Shaping a nanobody against a putative mitomycin resistance protein

The starting design is a 116-residue nanobody that sits against helices and neighbouring loops of its target, a putative mitomycin resistance protein from bacteria. All structures and binding effects here are computed rather than measured.

Target sequence: MNPSKVTRSQVRKLTDLPNIGKAVARDLNLIGISMPEQIAGRCPLEMYRDLCEMTDIIQDPCVIDVFMSVTSFMSGNDAQPWWHFTAERKRLLAGASRHRRARTEDA

Starting nanobody: QLQLVESGGGLVQAGGSLRLSCTASGSTHIMGWFRQGPGKEREFVAVIRVRKGITYYVDSVKGRFTISRDNAKNTLYLQMNSLKSEDTAVYYCAALTPENLTDEYWGKGTRVTVSS

Here is the predicted structure of the unmutated complex.
């Protein structure tokens, strides 16, 4: 749903969530999510990784932005367009890469 | 073109068990079960990544239902234990093929009725 049209008290199904259409609702089903309440407290990067593993496809990174938008909304924040999360997603991915493997070129 | 045929539905007492089967006519990548109760929208039940065996379940069936697959027979199973009246529904098999993950294929459904 367009984030500007989301009304918190009217959210009952996945497609009532900000940025969630039929295609993303199906993707959420593929990782075991069928109701908005199941998104609360979930990690967007883990959801993305689970979807990639489930489908055997490296999904568009903007999918992380969409997942961030709905986890943020379910934590109590205002509904926002997914592209408001792009900068945070890029920062998280850069940090995760450093933690997973460090290259010691600084001798 | 992909054909999915469900079987195994029926009438069962609460607390009982049923095993649903779904035979696919061709190769599948992801298979799952959905259900539609009286007067309700179709809802997700369980899904399996065919070769890797990764599974997910809706919370209401965790610990009671088990999705599995016999790859040699191209057959998907749903073992349903500790059945409740709220599990009464038409159960649909669904699949995505390796060639086209955007097109969904659906069976005609098999009815499960759980009596108290």
């Amino acid at each position: 749903m367009n984030p500007s049209k989301v009304t918190r008290s009217q959210v009952r199904k996945l497609t009532d969530l900000p940025n969630i259409g039929k295609a993303v609702a199906r993707d959420l089903n593929l990782i075991g999510i069928s109701m908005p309440e199941q998104i609360a407290g979930r990690c967007p990067l883990e959801m993305y990784r689970d979807l990639c593993e489930m489908t055997d496809i490296i999904q568009d990174p903007c999918v992380i932005d969409v997942f961030m938008s709905v986890t943020s909304f379910m934590s109590g924040n205002d509904a926002q367009p997914w592209w408001h999360f792009t900068a945070e997603r890029k920062r998280l991915l850069a940090g995760a890469s450093r933690h997973r493997r460090a290259r010691t070129e600084d001798a | 073109q992909l054909q999915l045929v469900e079987s195994g539905g029926g009438l069962v007492q609460a607390g009982g068990s049923l095993r649903l089967s779904c035979t696919a006519s061709g190769s599948t990548h992801i298979m799952g079960w959905f259900r539609q109760g009286p007067g309700k929208e179709r809802e997700f039940v369980a899904v399996i990544r065919v070769r890797k065996g990764i599974t997910y379940y809706v919370d209401s069936v965790k610990g009671r239902f088990t999705i599995s697959r016999d790859n040699a027979k191209n057959t998907l199973y749903l073992q349903m234990n500790s059945l409740k009246s709220e599990d009464t529904a038409v159960y649909y098999c669904a699949a995505l093929t390796p060639e086209n993950l955007t097109d969904e294929y659906w069976g005609k459904g098999t009815r499960v009725t759980v009596s108290s």

Numbering is sequential along each chain and follows no antibody scheme. Binder I30, V47 and Y56 gather around a hydrophobic patch formed by target L30 and M54, while binder F44 lies against target N29, G32 and S34. Nearby, binder R49 and K52 form salt bridges with target D56.

Q: What does L101R + D103E do? Binder L101 rests on target I57 and makes a backbone hydrogen bond to target R26, while binder D103 has no lasting contact.

A: The candidate is a poorer predicted binder than the start. The arginine only grazes target T55, D56 and I57, and the glutamate finds no steady partner. Lost packing may be the cost, though the mutations are not separated.

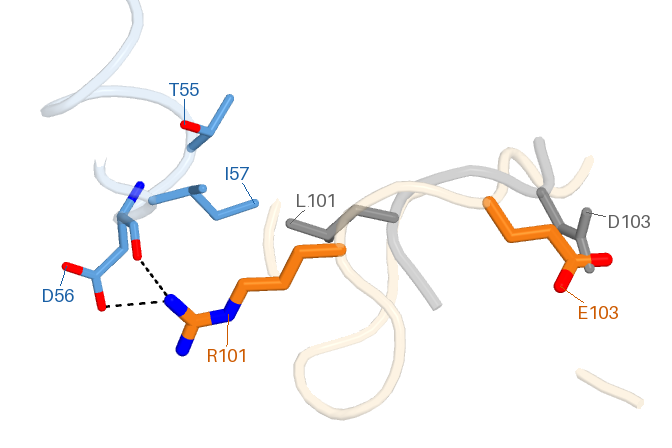
L101R + D103E near target T55, D56 and I57, with old side chains gray, new ones orange and target residues blue. Here and below, any dashes link polar atoms that lie close in one sampled model; the text follows the consensus of the predictions, so the two can differ.

Q: How does L101R fare in the pair Y56R + L101R? Binder Y56 covers target L30, I31, G32 and M54, and L101 meets target R26 and I57.

A: The pair scores below the start. Binder R56 forms salt bridges with target D50 and E53, R101 touches target I57, and some packing appears elsewhere. These gains apparently fail to repay the lost aromatic packing and backbone hydrogen bond.

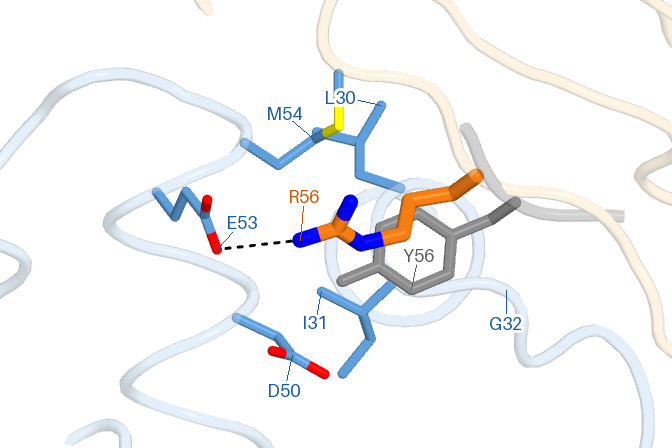
Y56R with target L30, I31, G32, D50, E53 and M54.

Q: What about I48Y + R49Y? Binder I48 just brushes target M54, while R49 lies against it and pairs with target D56.

A: This is predicted to weaken binding greatly, and no reliable bound arrangement emerges. Two bulky rings may be hard to accommodate, but neither can be blamed alone.

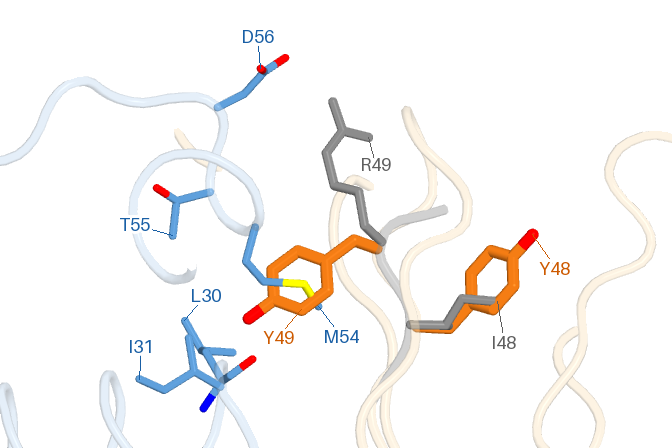
I48Y + R49Y laid onto the earlier design's pose, with target L30, I31, M54, T55 and D56.

Q: Binder I54 leans on target E53 and M54. What does I54K do?

A: The candidate scores far below the start and cannot be placed with confidence. Lysine could in principle pair with target E53, but the branched hydrophobic surface of isoleucine seems to matter more.

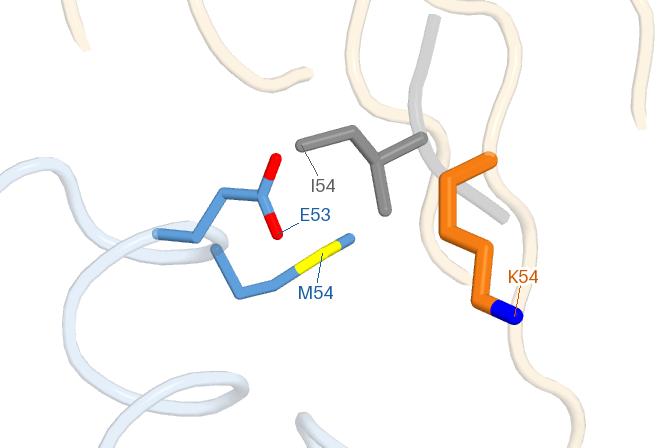
I54K beside target E53 and M54.

Q: Binder K52 forms a salt bridge with target D56. How does K52R fare?

A: It underperforms the start in silico. The arginine loses the bridge and only skims target E53. The charge is unchanged, so the reach and shape of lysine probably fit better.

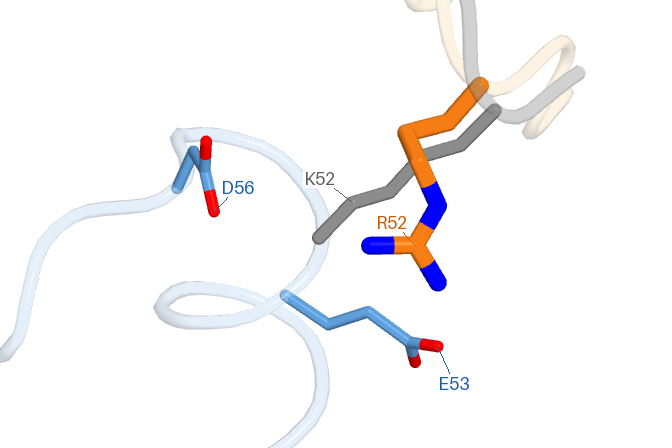
K52R beside target E53 and D56.

Q: What follows from I54N + E104Y? Binder I54 contacts target E53 and M54, and binder E104 rests against target R26.

A: The result is a much poorer predicted binder, with no dependable pose. Losing hydrophobic packing at position 54, an acid beside target R26, or both could be responsible.

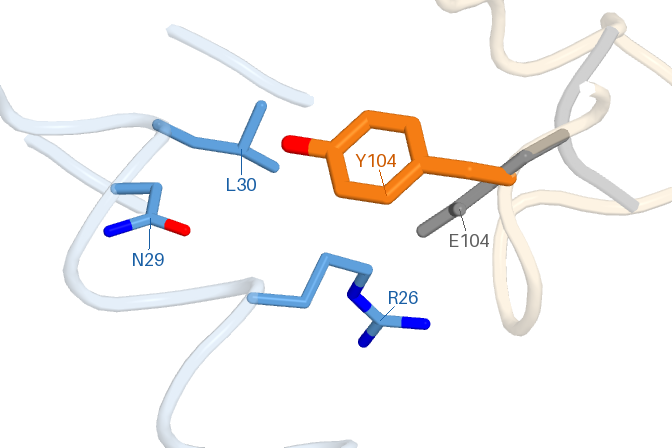
E104Y with target R26, N29 and L30.

Q: What does V50M + L101N do? Binder V50 has no stable contact, while L101 touches target I57 and bonds through its backbone to target R26.

A: The candidate outperforms the start in silico and becomes the best design so far. Binder N101 keeps both of the leucine's contacts and M50 gains no steady ones, so the contacts do not explain the improvement. Both mutations carry forward.

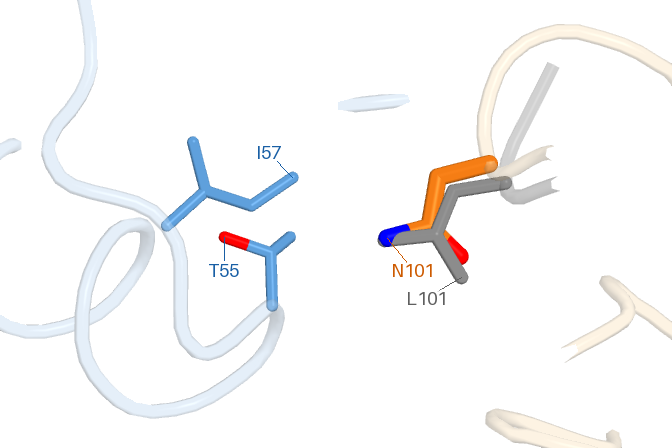
L101N beside target T55 and I57.

Q: Binder T102 lightly brushes target R26. What about T102D?

A: It scores below the best design so far. The aspartate makes no lasting target contact, which suggests that placing an acid near an arginine is not enough to create a salt bridge.

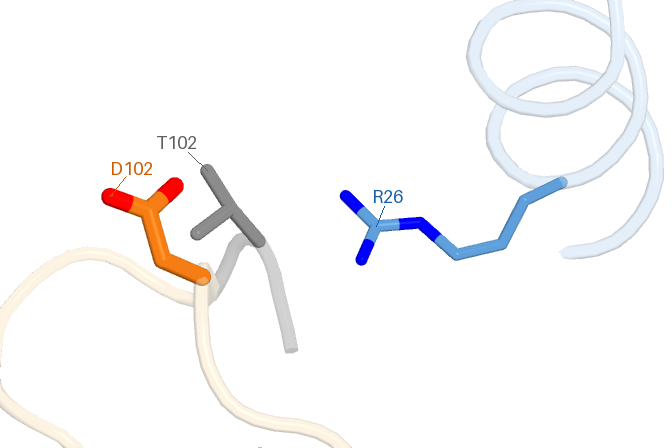
T102D with target R26.

Q: Binder R49 now lies against target M54, hydrogen-bonds to its backbone and pairs with target D56. How does R49S fare?

A: It is predicted to strengthen binding and is carried forward. Serine keeps only the packing against target M54. Elsewhere, binder K52 gains a hydrogen bond to the backbone of target E53, and binder L96 settles on target L30. Binder E41 loses a salt bridge with target K13, and N101 leaves target I57. The smaller side chain may let the interface settle more favorably.

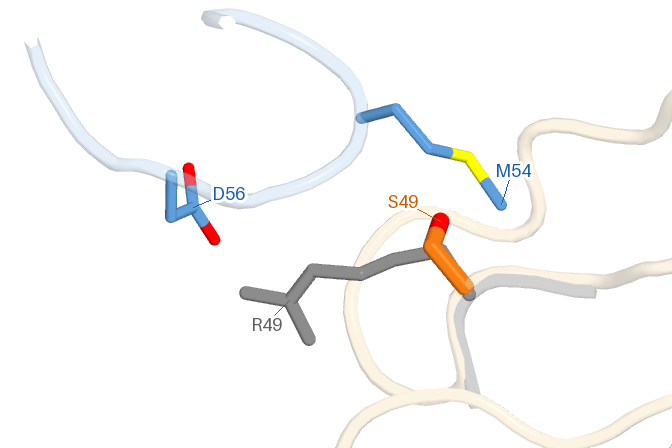
R49S beside target M54 and D56.

Q: What does S49N + T97L do? Binder S49 touches target M54, and T97 has no persistent target contact.

A: This is a better predicted binder and becomes the best design so far. Binder N49 keeps the packing and hydrogen-bonds to both target D56 and the M54 backbone. Binder H29 also bonds to target D56, and E41 regains its bridge to target K13. Because L97 makes no steady contact, asparagine is the more obvious explanation, but its effect is not isolated.

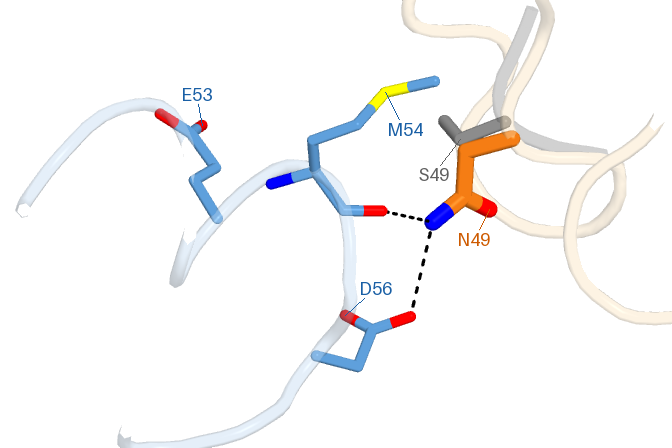
S49N with target E53, M54 and D56.

Q: What about N49D + L96I? Binder N49 bonds to target M54 and D56, while L96 rests on target R26 and L30.

A: The pair is predicted to be very harmful, and its placement is uncertain. Aspartate lacks the amide's hydrogen-bond donor and may repel target D56, while isoleucine branches differently and could disturb packing.

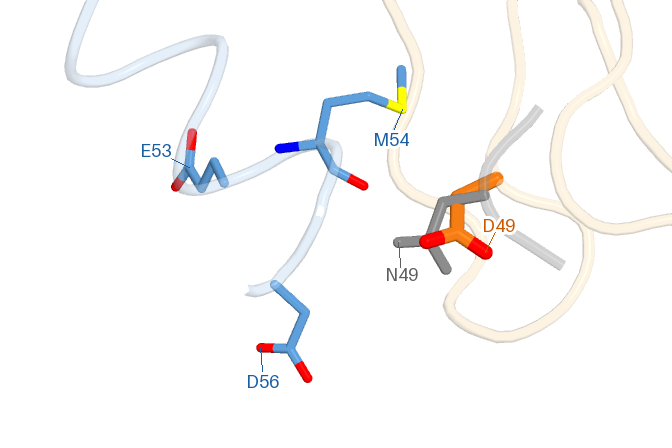
N49D with target E53, M54 and D56.

Q: How does N49L fare, given binder N49's packing against target M54 and its hydrogen bonds to target M54 and D56?

A: It scores far below the best design so far, with no convincing pose. Leucine is close to asparagine in size, so the loss of the polar amide is the likely cause.

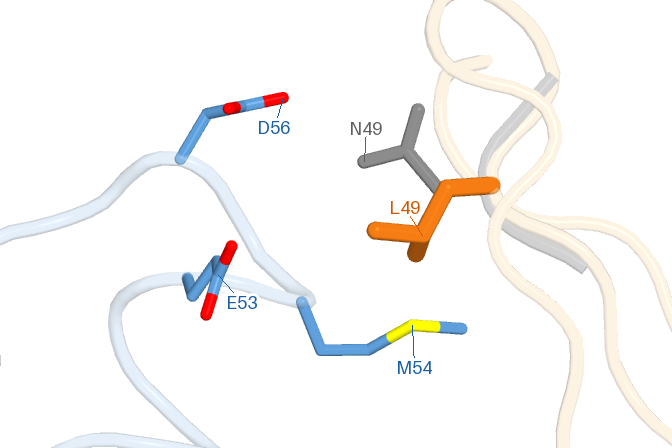
N49L laid onto the earlier design's pose, with target E53, M54 and D56.

Q: What follows from V47W + L96D? Binder V47 sits on target L30 and M54, and L96 on target R26 and L30.

A: The candidate underperforms badly in silico. Tryptophan retains only target L30, and aspartate has no steady partner. Binder H29 loses its hydrogen bond to target D56, and F44 lifts off target S34. Extra bulk, a charge beside the hydrophobic patch, or both may spoil the fit.

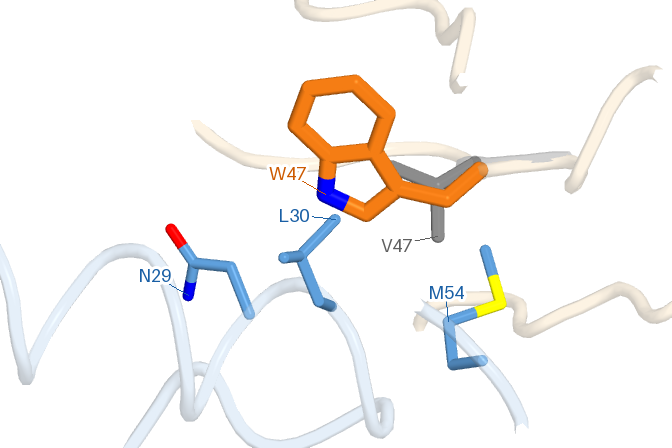
V47W with target N29, L30 and M54.

Q: What does I30L + I54E do? Binder I30 contacts target L30, M54 and T55, and binder I54 contacts target E53 and M54.

A: It is predicted to weaken binding sharply. The new leucine and binder H29 both lose packing against target T55. The glutamate still touches target M54 but lies close to the like-charged target E53, so repulsion plausibly adds to the looser fit.

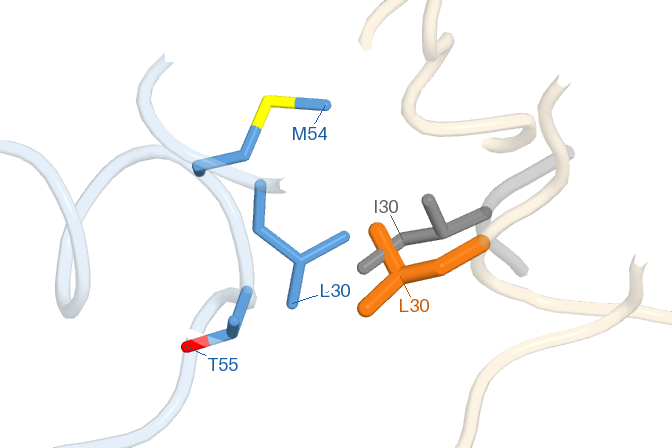
I30L with target L30, M54 and T55.

Q: What about N49D + Y56K? Binder N49 bonds to target M54 and D56, while Y56 spans target L30, I31, G32 and M54.

A: This is a far poorer predicted binder, with no trustworthy bound arrangement. An acid near target D56 and the removal of the aromatic ring could each contribute.

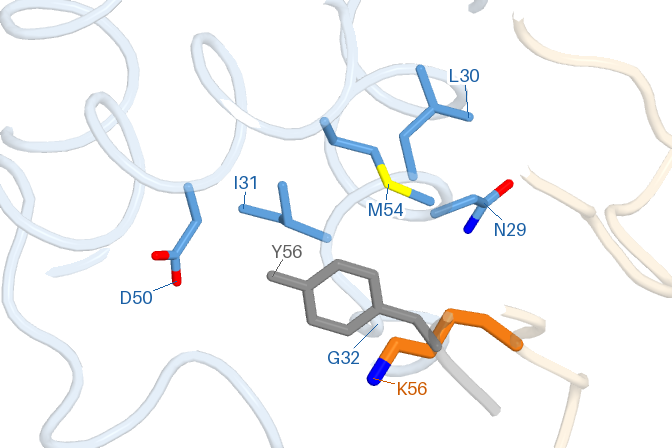
Y56K with target N29, L30, I31, G32, D50 and M54.

Q: How does Y56S fare, changing only the binder tyrosine that covers target L30, I31, G32 and M54?

A: It scores far below the best design so far. Serine hydrogen-bonds to the backbone of target G32, but the ring's packing is gone, and binder N49 no longer presses against target M54. The new bond seems a poor substitute for broad hydrophobic coverage.

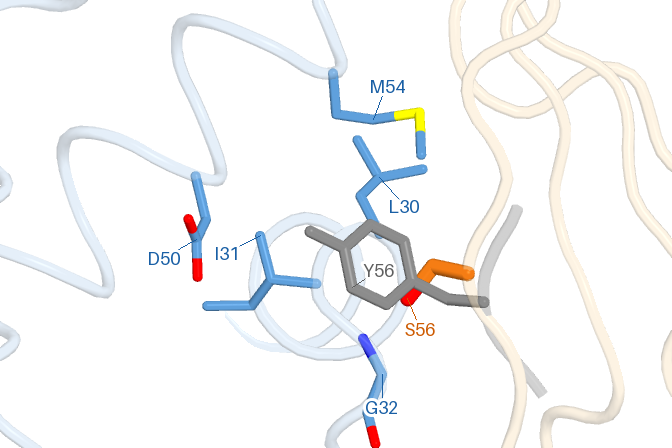
Y56S with target L30, I31, G32, D50 and M54.

The overall best design carries R49N + V50M + T97L + L101N relative to the start. It is a far better predicted binder, and its interface is modelled with confidence.

Final nanobody: QLQLVESGGGLVQAGGSLRLSCTASGSTHIMGWFRQGPGKEREFVAVINMRKGITYYVDSVKGRFTISRDNAKNTLYLQMNSLKSEDTAVYYCAALLPENNTDEYWGKGTRVTVSS

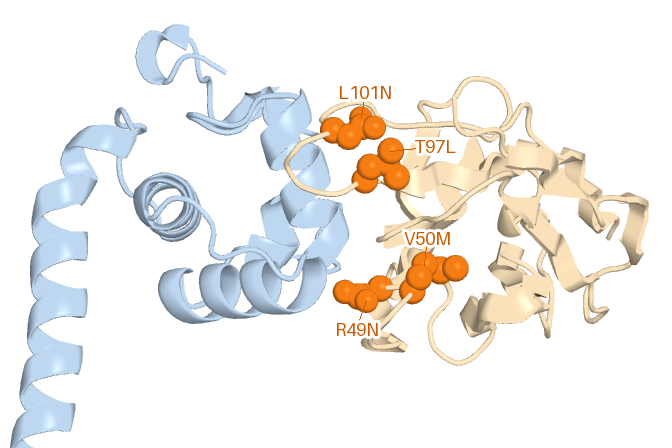
The whole final complex, with the target pale blue, the binder pale orange and side chains that differ from the start as orange spheres.

The predictions favor a binder that covers target L30 and M54 with well-fitted hydrophobic side chains: aliphatic ones at binder positions 30, 47, 54 and 96, and an aromatic ring at 56, with F44 packed alongside. The evidence is clearest for binder I54 and Y56, where single mutations are predicted to be very harmful.

Around that patch, they favor a compact, neutral, polar residue at binder position 49, with asparagine able to bond to target D56 and the M54 backbone, and lysine over arginine at 52. Binder H29 also engages target D56, while binder E41 and E104 pair with target K13 and R26. The changes to avoid are charged or small polar replacements over the hydrophobic patch, leucine at 49 and, judging from paired mutations, arginine at 101 or acids facing target E53 and D56.